# Side-chain swaps in a minibinder against an acylphosphatase

A phenylalanine on a loop of the target, the acylphosphatase from Candidatus Peregrinibacteria, lay at the centre of the site covered by an 88-residue helical minibinder.

Target sequence: MPARQLLITGLVQGVFFRAEAKKKADALKLTGWVRNNDDGSLEMHIEGMPAALQQFEQWCQRGTQAARVEEVQAKDVPEDYGKTFVIQM

Starting binder sequence: MEERERLLNSLKVLRSFLGKFPEKDRKLLEFFISAHERMIETGDTTVTDEQLDRHDELAKAVENSKNLSEKEKELVSKKMRELGNMVQ

This is the structural model for those sequences.
């Protein structure tokens, strides 16, 4: 299944973004991971059905209510065939 | 210990704003404060669906507050983010 890498900038850390992303990814049956980068950005790998990827990426434009997303950059990446979606620390 | 003291100071700042919220929104802020106090005490930083939902409601309440200045909204939001960084 297709895989995407996301880089999300803005006020995106400390706003429960990773926890909400896990919940939404699980509901959409996406696999991959999410982590906070040291530069304040949020990074994700998502893998699953194209419609689910599109829906998840659309949500990322808003994020959580407390988030202030400035930009979502996305690119196609190779599949890693993960079984779950995990929060990386 | 410096991190714990910083988090406790963030909680004190948030408590100072309780009186600026109507009762419904005040309960949301009290819930946020109590949840993070418990995380500090226990070391368990896992987040429930209820905490996610109430956090969204609190964020809306801060943004839409008629009793907070724009600077106060930013300060409250900043302190919420500082506490949020202890989660996950």
């Amino acid at each position: 299944m297709p895989a995407r890498q996301l880089l999300i900038t803005g006020l995106v850390q400390g706003v429960f973004f990773r926890a909400e992303a896990k919940k939404k990814a699980d509901a959409l049956k996406l696999t991959g991971w999410v982590r906070n980068n040291d530069d304040g950005s949020l990074e994700m790998h998502i893998e699953g059905m194209p419609a689910a990827l599109q829906q998840f990426e659309q949500w990322c434009q808003r994020g959580t209510q407390a988030a202030r997303v400035e930009e979502v950059q996305a690119k196609d990446v190779p599949e890693d065939y993960g079984k779950t979606f995990v929060i990386q620390m | 210990m410096e991190e714990r003291e910083r988090l406790l100071n963030s909680l004190k700042v948030l408590r100072s704003f309780l009186g600026k919220f109507p009762e419904k929104d005040r309960k949301l802020l009290e819930f946020f404060i109590s949840a993070h106090e418990r995380m500090i005490e226990t070391g368990d930083t896992t987040v429930t669906d209820e905490q996610l939902d109430r956090h969204d409601e609190l964020a809306k309440a801060v943004e839409n507050s008629k009793n907070l200045s724009e600077k106060e909204k930013e300060l409250v939001s900043k302190k919420m983010r500082e506490l949020g960084n202890m989660v996950q």

The structures and binding effects described here, however plausible, were computed and not measured. Each mutant was made from the best design so far. Residues belong to the binder unless marked as the target's.

## The rim of the site and helix 3

The first mutant combined D53Y in helix 3, E74Y in helix 4 and Q88K at the C-terminus, and scored far below the starting design. E74 had formed a salt bridge with target R68, Q88 had rested against target R18 and M89, and D53 had grazed target K23. The mutant could not be placed reliably. Removing acids and adding a lysine near these basic residues may have been unfavorable.

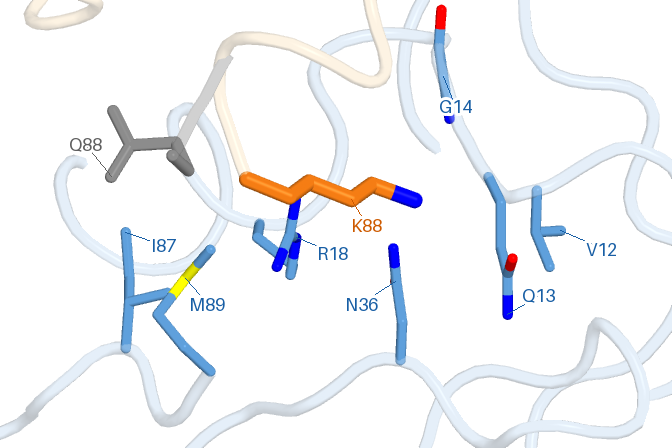
Q88K, overlaid on the earlier pose near target R18 and M89, with the old side chain gray, the new one orange and target residues blue. The close-ups each come from a single predicted structure, whose polar contacts are dashed; the description keeps to bonds found in a majority of the models.

Q51I and K60S in helix 3, with N85E in helix 4, were predicted to be damaging. I51 settled against target F16, S60 hydrogen-bonded to target Q65, and D49 gained a salt bridge to target K23. However, E85 lost the hydrogen bond from N85 to the backbone of target G14, which may have outweighed those gains.

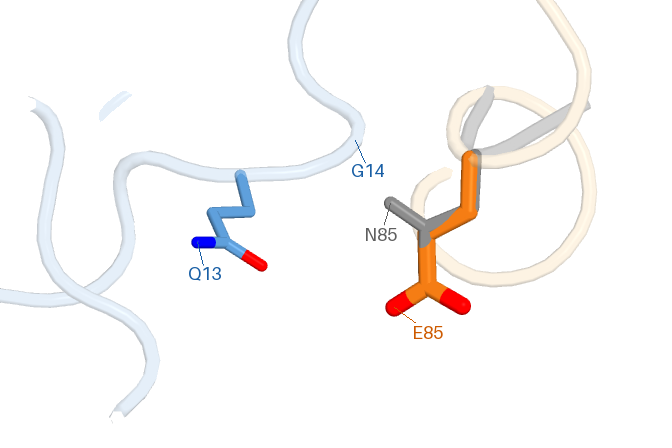
N85E beside target Q13 and G14.

The helix 3 mutant H55N, D56L and E63L was expected to be a much weaker binder. H55 had lain against target V15 and F16, while D56 and E63 had hydrogen-bonded to target Q65. Leucine side chains cannot make such bonds, but no dependable complex emerged to show which change mattered.

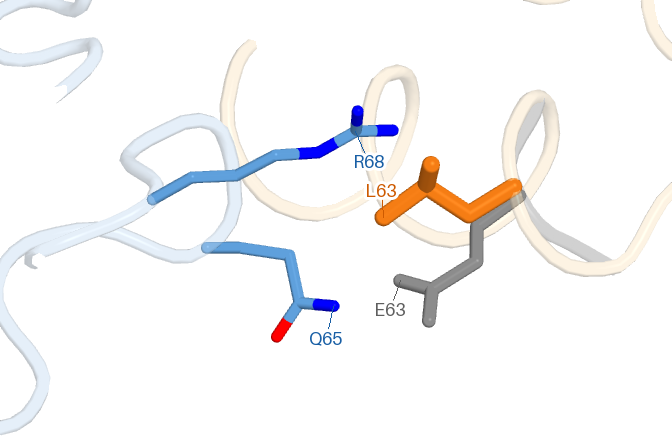
E63L, overlaid on the earlier pose near target Q65 and R68.

With V47P in the loop before helix 3 and D56N within that helix, predicted affinity was higher. Residue 47 moved from target F16 to A19, and N56 kept the hydrogen bond to the backbone of target Q65. D49 paired with target K23 and L52 reached target E20, although E63 lost its bond to target Q65. Proline may have stiffened the loop, and the neutral amide may have eased repulsion from target E20. Both swaps were carried forward.

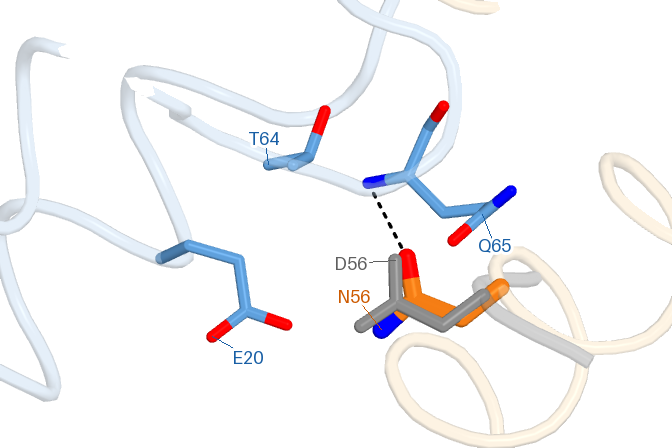
D56N among target E20, T64 and Q65.

## Helices 2 and 3 around target F16 and Q65

A35M, alone in helix 2, was predicted to be advantageous. The alanine had made no lasting contact, whereas methionine reached target F16, and the bond from E63 to target Q65 returned. The longer, flexible nonpolar chain probably covered more of the aromatic ring. The swap was kept.

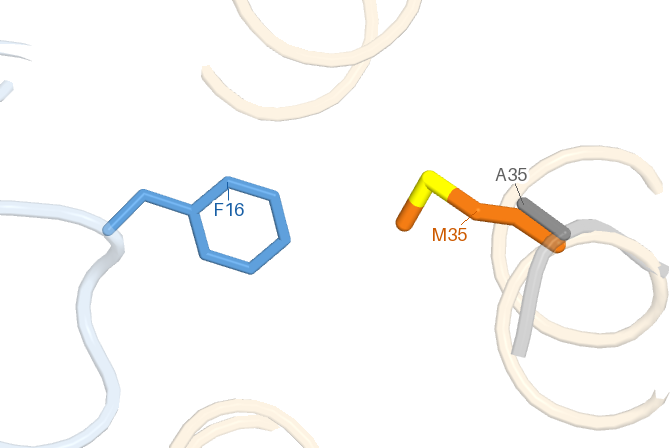
A35M next to target F16.

D49E and K60E, both in helix 3, scored below the best design so far. E49 preserved the salt bridge with target K23, and E60 still leaned on target Q65. Elsewhere, F32 left target F16 and N56 lost its bond to the backbone of target Q65, suggesting that the swaps disturbed the fit beyond their own positions.

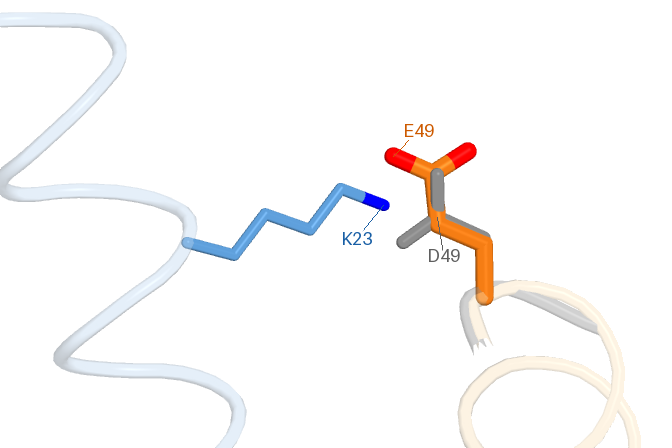
D49E next to target K23.

K12R in helix 1, H36M in helix 2 and T46E in the following loop gave a mutant expected to be a stronger binder. Positions 12 and 46 made no persistent target contact before or after, and M36 only brushed target F16, against which H36 had packed. The contacts did not explain the gain. All three swaps were carried forward.

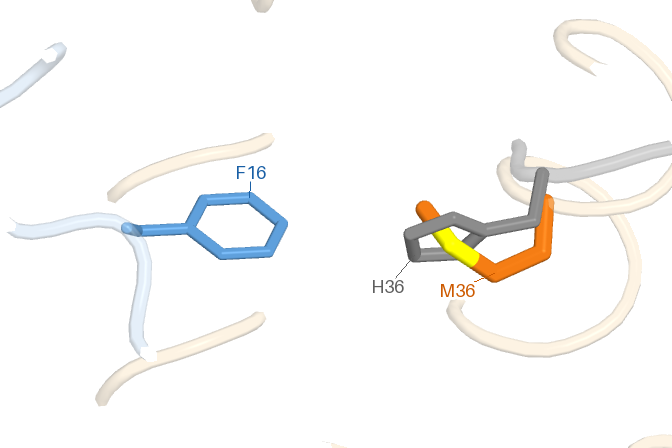
H36M near target F16.

Predicted affinity was far lower with H55M, N56S and K60L in helix 3. H55 had covered target V15 and F16, N56 had hydrogen-bonded to target E20 and Q65, and K60 had lain along target Q65. The mutant had no trustworthy binding pose, and the loss could not be assigned to any one swap.

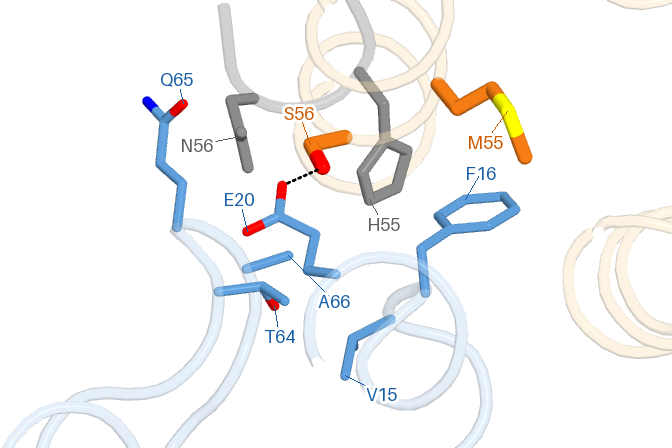
N56S and H55M with target V15, F16, E20 and Q65.

H55Y on its own was predicted to be severely damaging. Tyrosine retained the contacts with target V15 and F16 and extended to target A66, but N56 lost its hydrogen bond to target E20. The larger ring may have crowded a space suited to histidine, so that added contact did not mean a better fit.

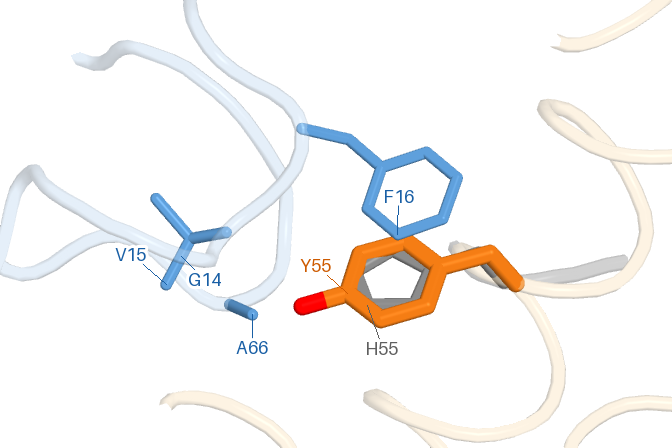
H55Y among target G14, V15, F16 and A66.

## Contacts along the target helix

A mutant carrying D49K and L52Y in helix 3 and V87T in the tail scored far below the best design so far. D49 had paired with target K23, L52 had sat against target F16 and E20, and the side chain of V87 had met target F16. No reliable pose was found. Charge repulsion, extra bulk and a hydroxyl beside the aromatic ring were all possible causes.

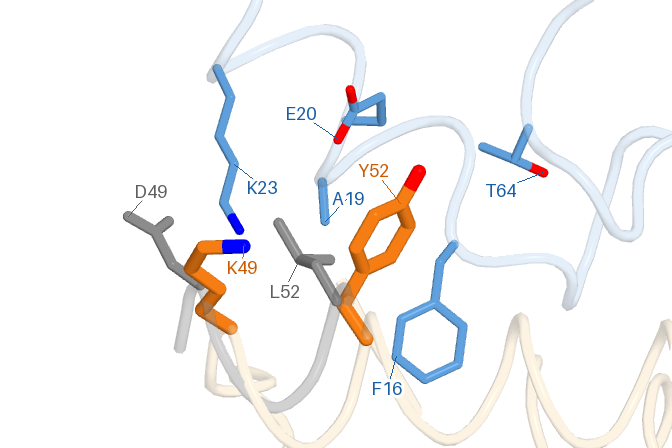
L52Y and D49K with target F16, A19, E20 and K23.

The helix 3 swaps L52I, N56S and A59S were predicted to be tolerated. I52 exchanged target F16 for A19 while staying on target E20, and S59 kept alanine's contacts with target Q65 and A66. S56 gave up the hydrogen bonds of N56, perhaps offset by a new salt bridge from D53 to target K23. Serine at 56 was thus acceptable in this setting, but the swaps were not adopted.

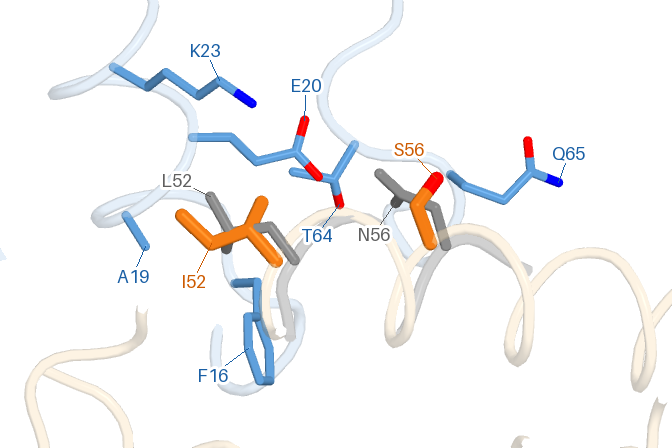
L52I and N56S with target F16, A19, E20 and Q65.

D49Q in helix 3 with G84S in helix 4 was expected to yield a much weaker binder. Q49 touched target K23 without a salt bridge. S84 pressed against target G14 and F16, which glycine had only skimmed, while F32 lost target F16 and R81 lost target L11. Even a small side chain at 84 may have pushed the binder off the target loop.

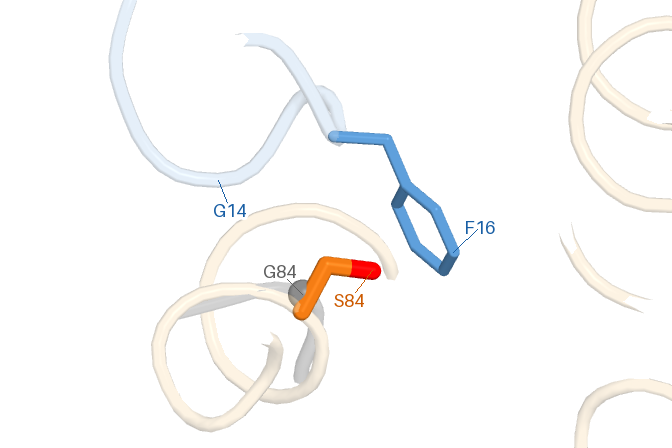
G84S beside target G14 and F16.

D49N alone left predicted affinity about the same. Asparagine stayed against target K23 without the salt bridge, so that charge pair appeared dispensable. This pointed to G84S as the likelier cause of the preceding loss, although glutamine was not tested alone. D49 was retained.

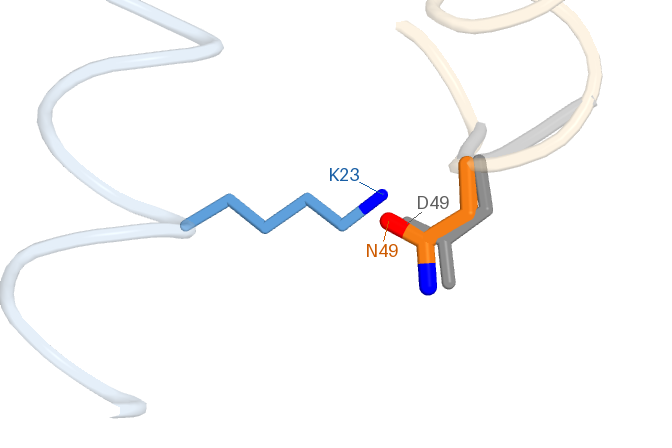
D49N next to target K23.

## The tail and the flanks of the target loops

A59V in helix 3 and V87I in the tail scored below the best design so far. V59 still met target Q65 and A66, and I87 kept both the contact with target F16 and the backbone hydrogen bond to target R18. Yet H55 lost target V15 and R81 lost target L11, as though the added bulk held the surfaces apart.

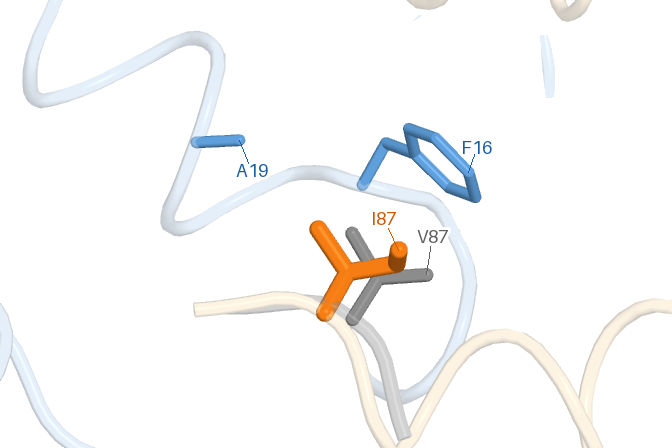
V87I near target F16 and A19.

The single swap Q51R in helix 3 was predicted to be highly damaging. Like glutamine, arginine made only glancing contact with target F16, but F32 came away from that ring. A long, charged chain may have unsettled the nearby packing, though the contacts did not account for so large an effect.

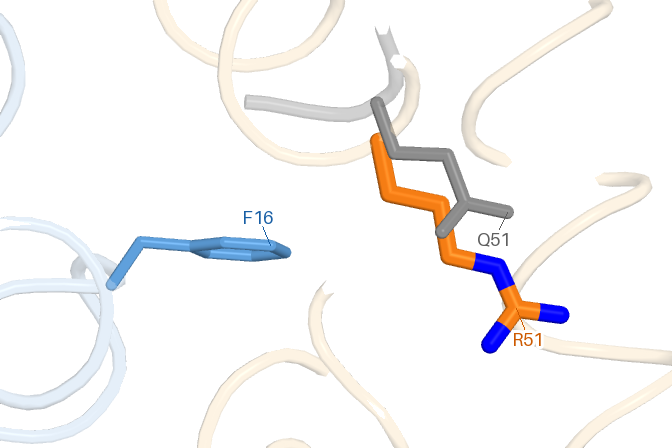
Q51R near target F16.

For M80S in helix 4 with Q88F in the tail, predicted affinity was much lower. Position 80 remained at the fringe of target G14. F88 preserved the backbone hydrogen bond with target A19 and the contact with target M89, and added target I87. These contacts offered no explanation; losing methionine may have weakened the binder's own packing.

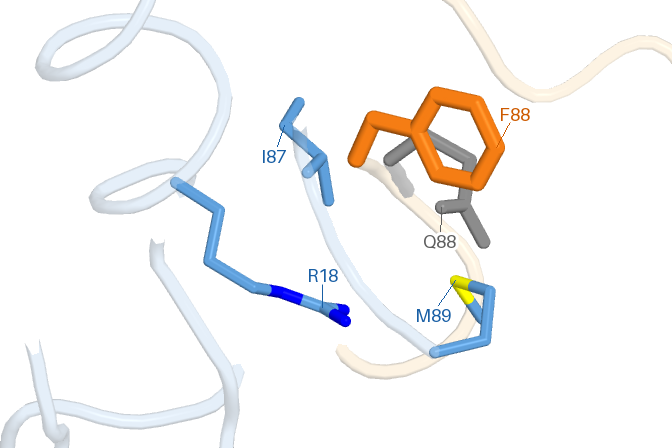
Q88F among target R18, I87 and M89.

F32S in helix 2, paired with A59V, was expected to make a weaker binder. Serine no longer reached target F16, although M36 moved against the ring, and V59 stayed on target Q65 and A66. L52 lost target E20, H55 lost target V15 and R81 lost target L11. The losses at H55 and R81 appeared in both A59V mutants, suggesting that valine was too bulky there.

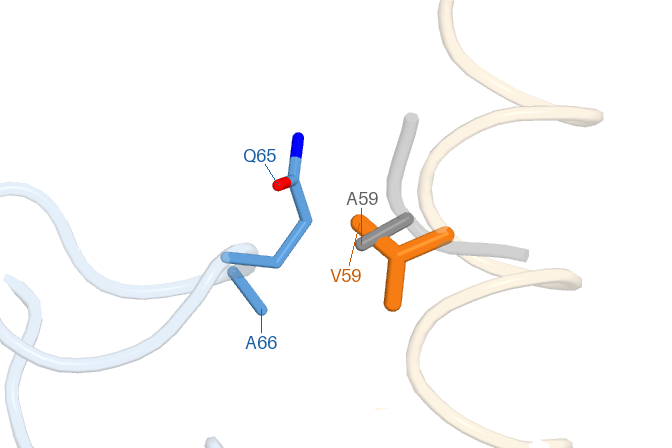
A59V beside target Q65 and A66.

## The interface as a whole

The best design overall carried K12R, A35M, H36M, T46E, V47P and D56N. Its predicted affinity was far higher than that of the start, and its interface was modelled with confidence.

Final binder sequence: MEERERLLNSLRVLRSFLGKFPEKDRKLLEFFISMMERMIETGDTEPTDEQLDRHNELAKAVENSKNLSEKEKELVSKKMRELGNMVQ

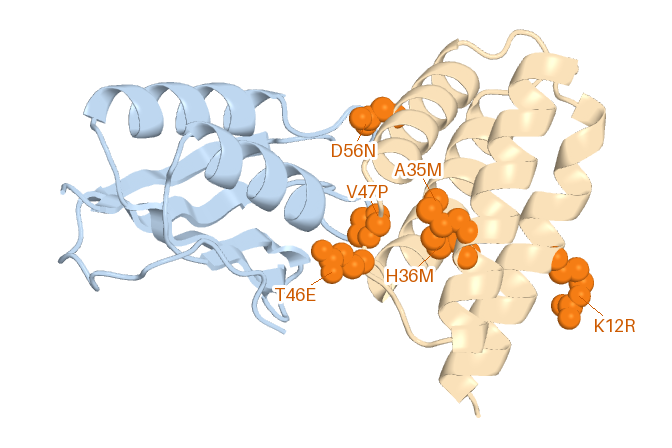
The whole final complex, with the target pale blue, the binder pale orange and side chains that differ from the start as orange spheres.

The predictions favored a nonpolar collar around target F16, formed by F32, M35, L52 and V87, with histidine at 55 spanning target V15 and F16. Methionine at 35 was the only gain traced to a single swap. Around this collar, they favored proline at 47 against target A19 together with a neutral polar residue at 56 near target E20 and Q65. A small residue at 59, along with K60 and E63, lined target Q65, while R81 and N85 held the target loop around G14. Position 49 accepted either aspartate or asparagine opposite target K23.

The predictions most clearly disfavored tyrosine at 55 and arginine at 51. Combined swaps also argued, less firmly, against a side chain at 84, valine at 59 and removal of the ring at 32. Added contact was a poor guide when it came at the expense of the existing fit around target V15 and F16.